The surface this binder covers on the oxalurate catabolism protein HpxZ is mostly one alanine-rich helix, bordered by a bit of strand and by loops carrying charged side chains. The 94-residue minibinder lays its second and fifth helices against that patch.

Target sequence: MGRRPAGPVREHPVPEGAPREARAVSAPEIDIPEVRAEVEAAFAAYETALVTNDVAALDGFFLDRPTTLRYGAGENLYGYAEIAAFRAARSPAGLARSLERTVVTTYGRDFAVASTLFRRAGAPGKVGRQMQTWVRMPEGWRVAAAHVSVIDDPG

Starting binder: DEDEADDADMDEEEFHAFFRIALRLVLRLIAEMGLEDTEEAEEEAVARGMEMAEGEEEFRFYVGSGEAAERKRRSFRRFLRKVYRTRVRVLRRR

Here is the predicted structure of the unmutated complex.
């Protein structure tokens, strides 16, 4: 009667879909000054287009792909076409806002996150939060994802 | 401008609600009517969409009754047209 080796893993099938080791990648350089300056300029141009309701400019800042997303304070937009429809329907009234604590962080040369708090005179006691993912495309920097929410001002 | 006067009474909550309703209705209209980009197709889509909206409880809630209701219906009709036109034209470019 043969002795079995101590402790070996028996022939258990590996589950289908077991995680595979990810390919190693180099850590991106964060906040390369010239890259951050480019994104800061794009973000400032976006803000000007927003507060003046320049619909054509706003549409041009969003990546024209079905993968582009915008979660807004009152709607969830899946794809560029829904975002463009939202901009076309938006009234110019009440868009003015002040920004606070704007943060732009870049990762490598082609990816960035731009975030800000904002306030509107028509909504006292509320603070808005906007976070945008920017990607560098051949045609320039474009928003690939955006989130906007409004909460009671925590102070 | 008459369109601007109608829209000046819309608050943020009403705007977001009307846009959500219009977006949902336009999705159904495109599925039923396709992407024909003609004035005739647009007018039919808007008319059909307005009838669909009147059947929805949320739309009736925001439009309400009384003096302002017709103004809000005119505003929503303009919203619906803009949303429909924009979606059709963007989708045709793909």
């Amino acid at each position: 009667m043969g002795r079995r080796p101590a402790g070996p893993v028996r022939e258990h099938p590996v589950p289908e879909g077991a995680p595979r080791e990810a390919r190693a990648v180099s850590a991106p350089e964060i906040d390369i000054p010239e890259v951050r300056a480019e994104v800061e300029a794009a973000f400032a141009a976006y803000e000007t287009a927003l507060v003046t309701n320049d619909v054509a400019a706003l549409d041009g800042f969003f990546l024209d792909r079905p993968t582009t997303l915008r979660y807004g304070a009152g709607e969830n937009l899946y794809g560029y076409a829904e975002i463009a429809a939202f901009r076309a329907a938006r009234s110019p009234a009440g868009l003015a806002r002040s920004l606070e604590r704007t943060v732009v962080t870049t990762y490598g040369r082609d990816f960035a996150v731009a975030s800000t708090l904002f306030r509107r005179a028509g909504a006292p006691g509320k603070v808005g939060r906007q976070m945008q993912t920017w990607v560098r495309m051949p045609e320039g920097w474009r928003v690939a994802a955006a989130h906007v929410s409004v909460i009671d001002d925590p102070g | 401008d008459e369109d601007e006067a109608d829209d000046a009474d819309m608050d943020e909550e009403e705007f977001h609600a009307f846009f959500r309703i219009a977006l949902r209705l336009v999705l159904r209209l495109i599925a039923e009517m396709g992407l024909e980009d003609t004035e005739e197709a647009e007018e039919e889509a808007v008319a059909r969409g307005m009838e669909m909206a009147e059947g929805e409880e949320e739309f009736r809630f925001y439009v309400g009754s009384g003096e302002a209701a017709e103004r809000k219906r005119r505003s929503f009709r303009r919203f619906l047209r803009k949303v429909y036109r924009t979606r059709v034209r963007v989708l045709r470019r793909r």

Every structure and binding effect described here comes from computation, with nothing measured. Each candidate is made from and compared with the current lead, the best design so far.

What happens with the binder replacements Arg20→Lys in helix 2 and Val83→Ile in helix 5?

Prediction: The pair is computed to be unfavorable. In the starting design, Arg20 hydrogen-bonds to the backbone of target Gly74, and Val83 rests on target Ala85. Although both replacements are conservative, the candidate has no reliably modelled binding position, and their effects cannot be separated.

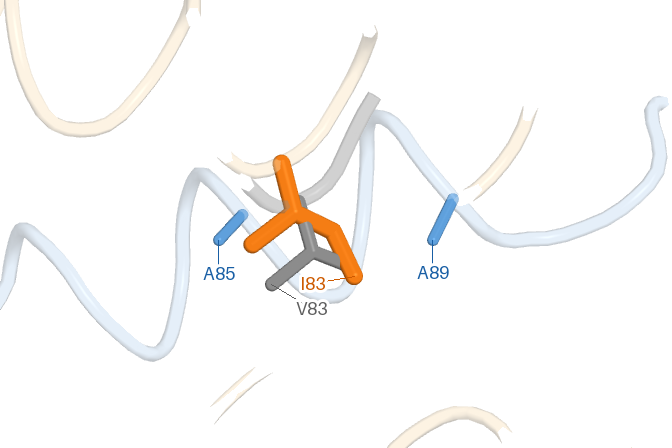
Val83→Ile near target Ala85 and Ala89, with the old side chain in gray, the new one in orange and target residues in blue. Each close-up shows one of several predicted models, with close polar atoms joined by dashes; only those that persist from model to model count as bonds in the text.

How does Val83→Phe fare alone?

Prediction: It is computed to be unfavorable. Again the binder cannot be placed with confidence. With isoleucine and phenylalanine both appearing in poorer candidates, the space over target Ala85 may be too tight for more than a valine.

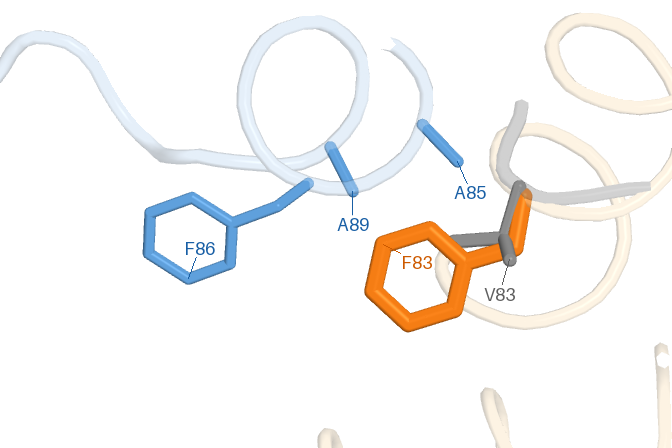
Val83→Phe beside target Ala85, Phe86 and Ala89.

What does Leu27→Lys do in helix 2?

Prediction: This replacement is computed to be strongly favorable. The leucine has no lasting contact with the target, whereas the lysine forms a salt bridge with target Glu82. A long, positively charged side chain apparently turns an idle position into a partner for that acid. This candidate becomes the current lead.

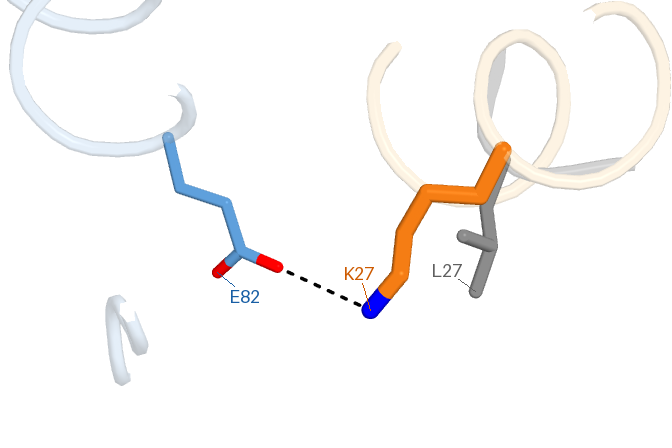
Leu27→Lys with target Glu82.

What about Asp11→Thr in a loop, together with Arg87→Pro in helix 5?

Prediction: Together they are computed to be favorable, and both are carried forward. Binder position 11 makes no persistent target contact either way. Arg87 lies against target Ala81 and pairs with Glu82, while the proline sits on target Ala85. Proline usually strains a helix, but its compact ring may suit this flat surface, and the binder's Lys27 already offers Glu82 a partner. Neither replacement can be credited alone.

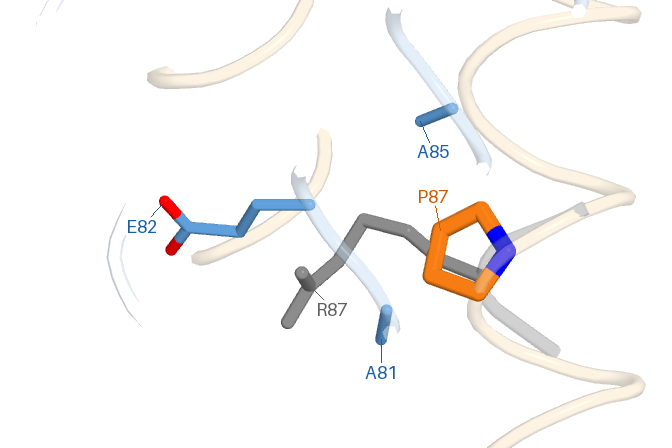
Arg87→Pro among target Ala81, Glu82 and Ala85.

How do Lys82→Phe and Val90→Tyr, both in helix 5, compare with the current lead?

Prediction: The combination is computed to be strongly unfavorable. The phenylalanine leans on target Ala88 and Ala89, which the lysine only grazes. The tyrosine keeps valine's contacts with target Tyr80 and Ala81 and adds a hydrogen bond to Asp64. Elsewhere, binder His16 gains target Phe86, but binder Phe19 loses target Glu75 and Leu77, and binder Pro87 leaves target Ala85. The added bulk may shift the binder at the expense of existing packing.

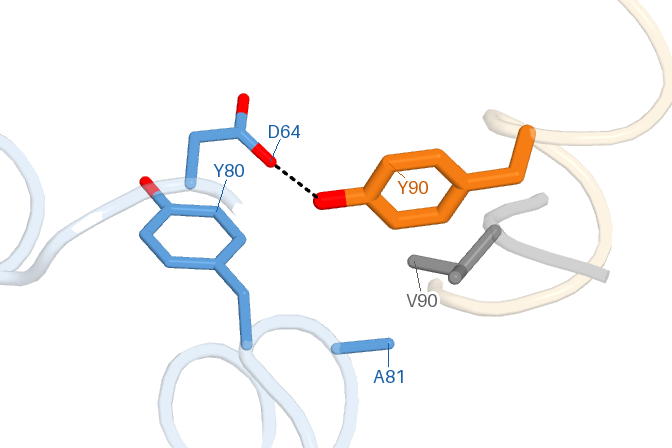
Val90→Tyr with target Asp64, Tyr80 and Ala81, the old binder overlaid on the new pose.

What follows from Phe79→Met in helix 5?

Prediction: Methionine is computed to be favorable here and joins the current lead. The phenylalanine presses against target Ala89, which the methionine only brushes. A flexible chain might let the helix settle more easily, but the contacts do not explain the gain.

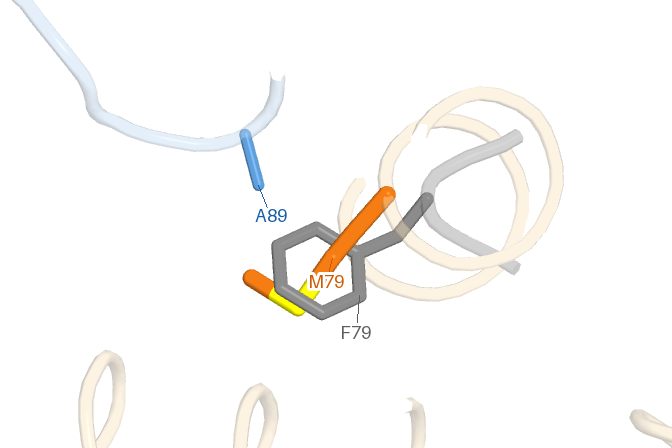
Phe79→Met next to target Ala89.

And Val90→Glu, near the end of helix 5?

Prediction: The replacement is computed to be unfavorable. Valine touches target Tyr80 and Ala81, while glutamate keeps only Ala81. Binder Pro87 also loses target Ala85, and the salt bridge from binder Arg94 to target Asp64 disappears. An acid probably fits poorly on this nonpolar spot, with Asp64 nearby.

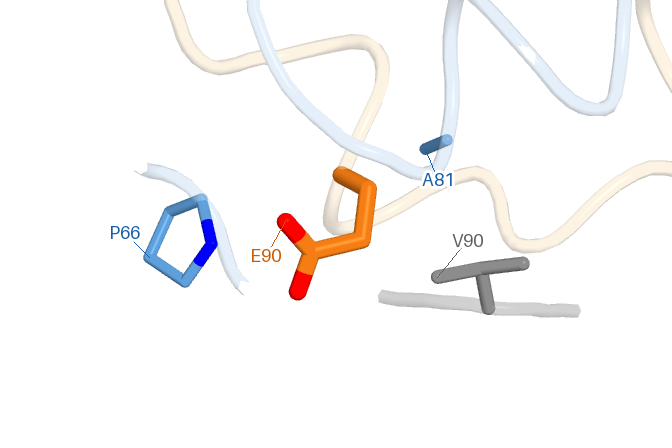
Val90→Glu with target Pro66 and Ala81, the old binder overlaid on the new pose.

What is the effect of Arg20→Pro in helix 2 plus Leu91→Gln in helix 5?

Prediction: This candidate is computed to be strongly unfavorable. Proline gives up arginine's hydrogen bond to the target Gly74 backbone and its contact with Glu75, and may distort helix 2. Glutamine loses leucine's hold on target Ala81. Binder Thr86 picks up target Ala88, but binder Arg94 loses its salt bridge. Either replacement could account for much of the drop.

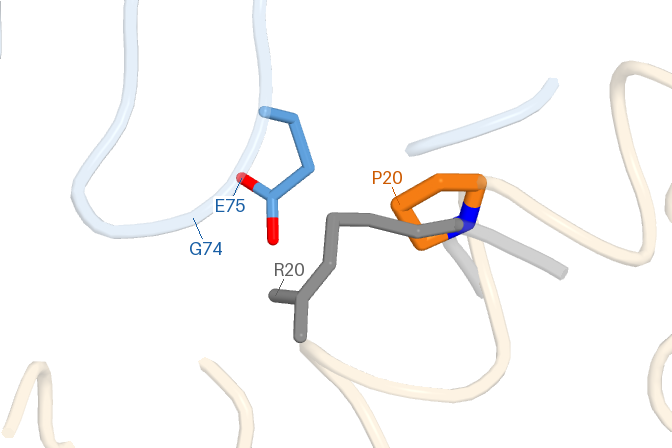
Arg20→Pro beside target Gly74 and Glu75.

Where do Lys82→Leu and Leu91→Glu take the design?

Prediction: They are computed to be unfavorable as a pair. The new leucine spans target Ala88 and Ala89, where lysine meets only Ala88. The glutamate, however, drops the contact with target Ala81, and binder Pro87 slips off target Ala85. Those losses plausibly outweigh the extra packing.

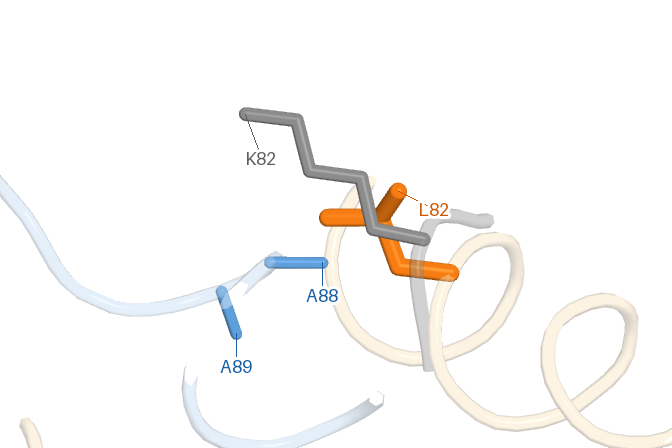
Lys82→Leu with target Ala88 and Ala89.

What comes of Phe15→Glu in helix 2 and Arg94→Tyr at the binder's tail?

Prediction: The result is computed to be unfavorable. Phe15 nestles against target Phe86, Ala89 and Arg90, whereas glutamate merely skims Arg90 and Ser91. The salt bridge from binder Glu12 to target Arg90 goes too. The tyrosine trades a salt bridge with target Asp64 for a hydrogen bond and touches target Pro66. Losing the Phe15 ring seems the likelier cause, though it is not tested alone.

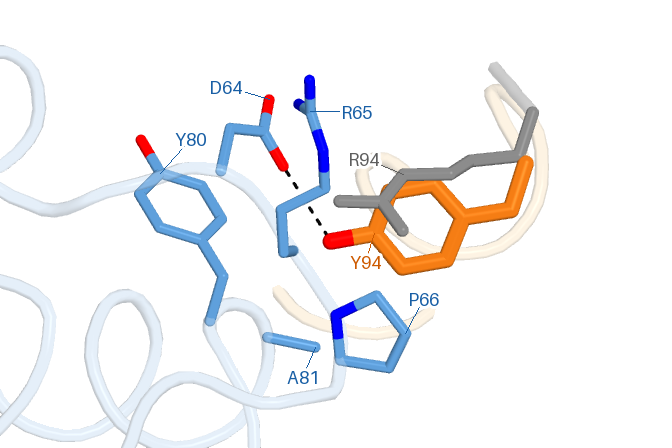
Arg94→Tyr near target Asp64, Arg65, Pro66, Tyr80 and Ala81.

How does the binder respond to Val90→Lys?

Prediction: Lysine is computed to be unfavorable at this position. It keeps target Tyr80 but loses Ala81. Although binder Pro87 now reaches that alanine, binder Lys82 leaves target Ala88 and the Arg94 salt bridge breaks. Since both charges do worse than valine, a small nonpolar side chain appears to suit this spot.

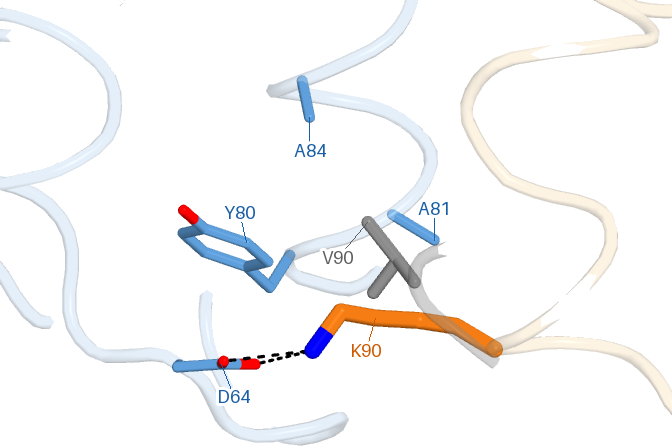
Val90→Lys among target Asp64, Tyr80, Ala81 and Ala84.

What if Lys82→Val is combined with Val90→Phe?

Prediction: This pairing is computed to be unfavorable. The new valine adds target Ala89 to the Ala88 contact, but the phenylalanine holds only target Ala81, losing Tyr80. The binder's Pro87 contact and Arg94 salt bridge also vanish. Being hydrophobic may not be enough at binder position 90 if the side chain is large, though the second replacement clouds that reading.

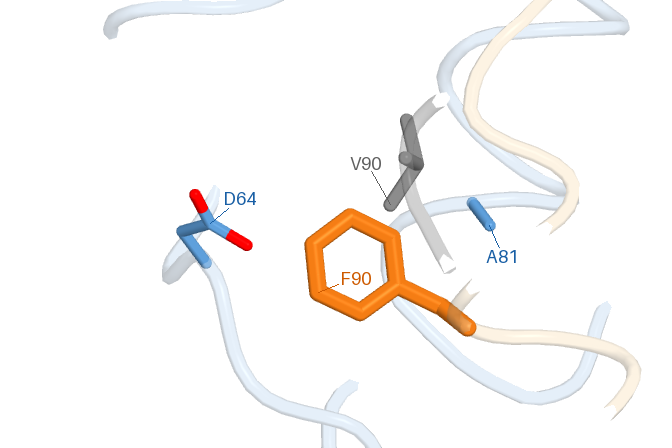
Val90→Phe with target Asp64 and Ala81, the old binder overlaid on the new pose.

What do His16→Met and Phe19→His do in helix 2?

Prediction: The two are computed to be strongly unfavorable. In the current lead, His16 hydrogen-bonds to target Glu75 and touches Gly74 and Phe86, while Phe19 spreads across target Glu75, Leu77, Ala85, Phe86 and Ala89. No trustworthy bound arrangement emerges for the candidate. Methionine presumably cannot supply the hydrogen bond, and histidine is a smaller, more polar stand-in for phenylalanine.

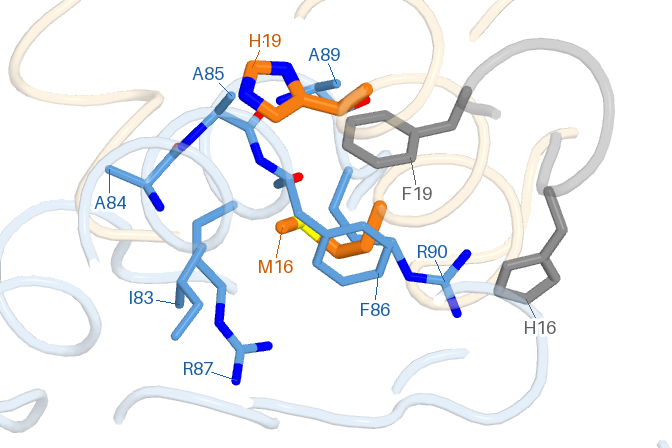
His16→Met and Phe19→His near target Ala85, Phe86, Ala89 and Arg90, the candidate overlaid on the earlier design's pose.

What about Glu51→Ala in helix 3 with Phe61→Arg in helix 4?

Prediction: The pair is computed to be roughly neutral and is not kept. Neither position steadily engages the target before or after, which probably explains why such different chemistry matters so little.

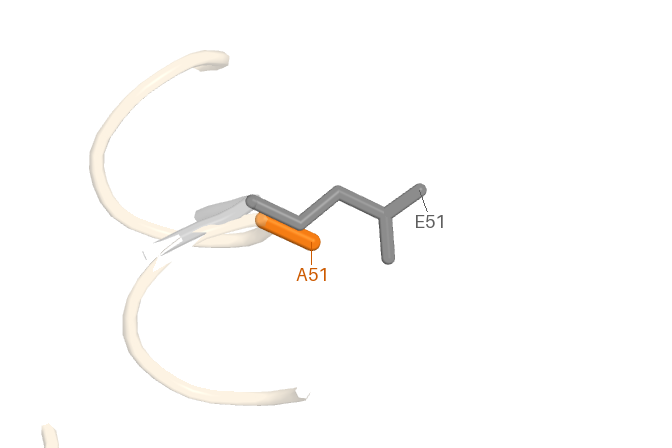
Glu51→Ala, with no target residue close enough to draw.

How does Arg94→Gln play out?

Prediction: It is computed to be about neutral, so the arginine stays. Glutamine replaces the salt bridge to target Asp64 with a hydrogen bond, suggesting that an uncharged polar partner can serve there.

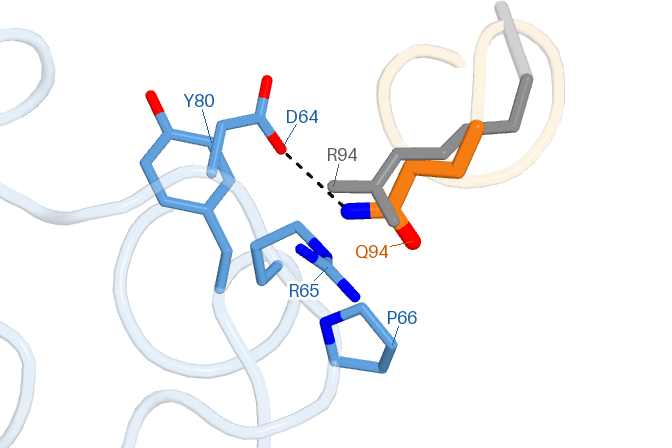
Arg94→Gln near target Asp64, Arg65, Pro66 and Tyr80.

The best design overall carries Asp11→Thr, Leu27→Lys, Phe79→Met and Arg87→Pro. Relative to the start it is computed to be strongly favorable, and its interface is modelled with confidence.

Final binder: DEDEADDADMTEEEFHAFFRIALRLVKRLIAEMGLEDTEEAEEEAVARGMEMAEGEEEFRFYVGSGEAAERKRRSFRRMLRKVYRTPVRVLRRR

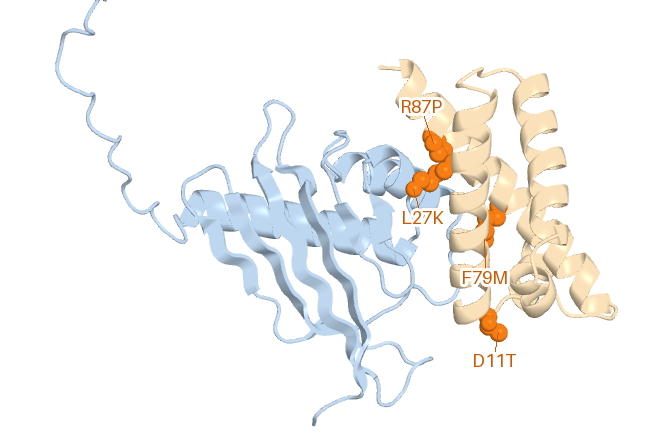
The whole final complex, with the target in pale blue, the binder in pale orange and side chains that differ from the start as orange spheres.

On the binder's helix 2, the predictions favor aromatic rings at positions 15 and 19, covering target Phe86 and Ala89, surrounded by polar partners. Binder Glu12 pairs with target Arg90, binder His16 with target Glu75, and binder Arg20 with the target Gly74 backbone. Binder Leu23 lies against target Glu82, and a lysine at position 27 that reaches the same acid brings the clearest predicted gain.

On helix 5, which faces the target's alanines, they favor modest nonpolar side chains: methionine over phenylalanine at 79, valine at 83 and 90, leucine at 91 and, on the evidence of a paired replacement, proline at 87. Position 94 can meet target Asp64 with arginine or glutamine. The predictions argue against a charge at binder position 90 and extra bulk at 83. Less certainly, because these changes come in pairs, they also disfavor large rings at 90, proline at 20, and polar residues at 15, 19 or 91.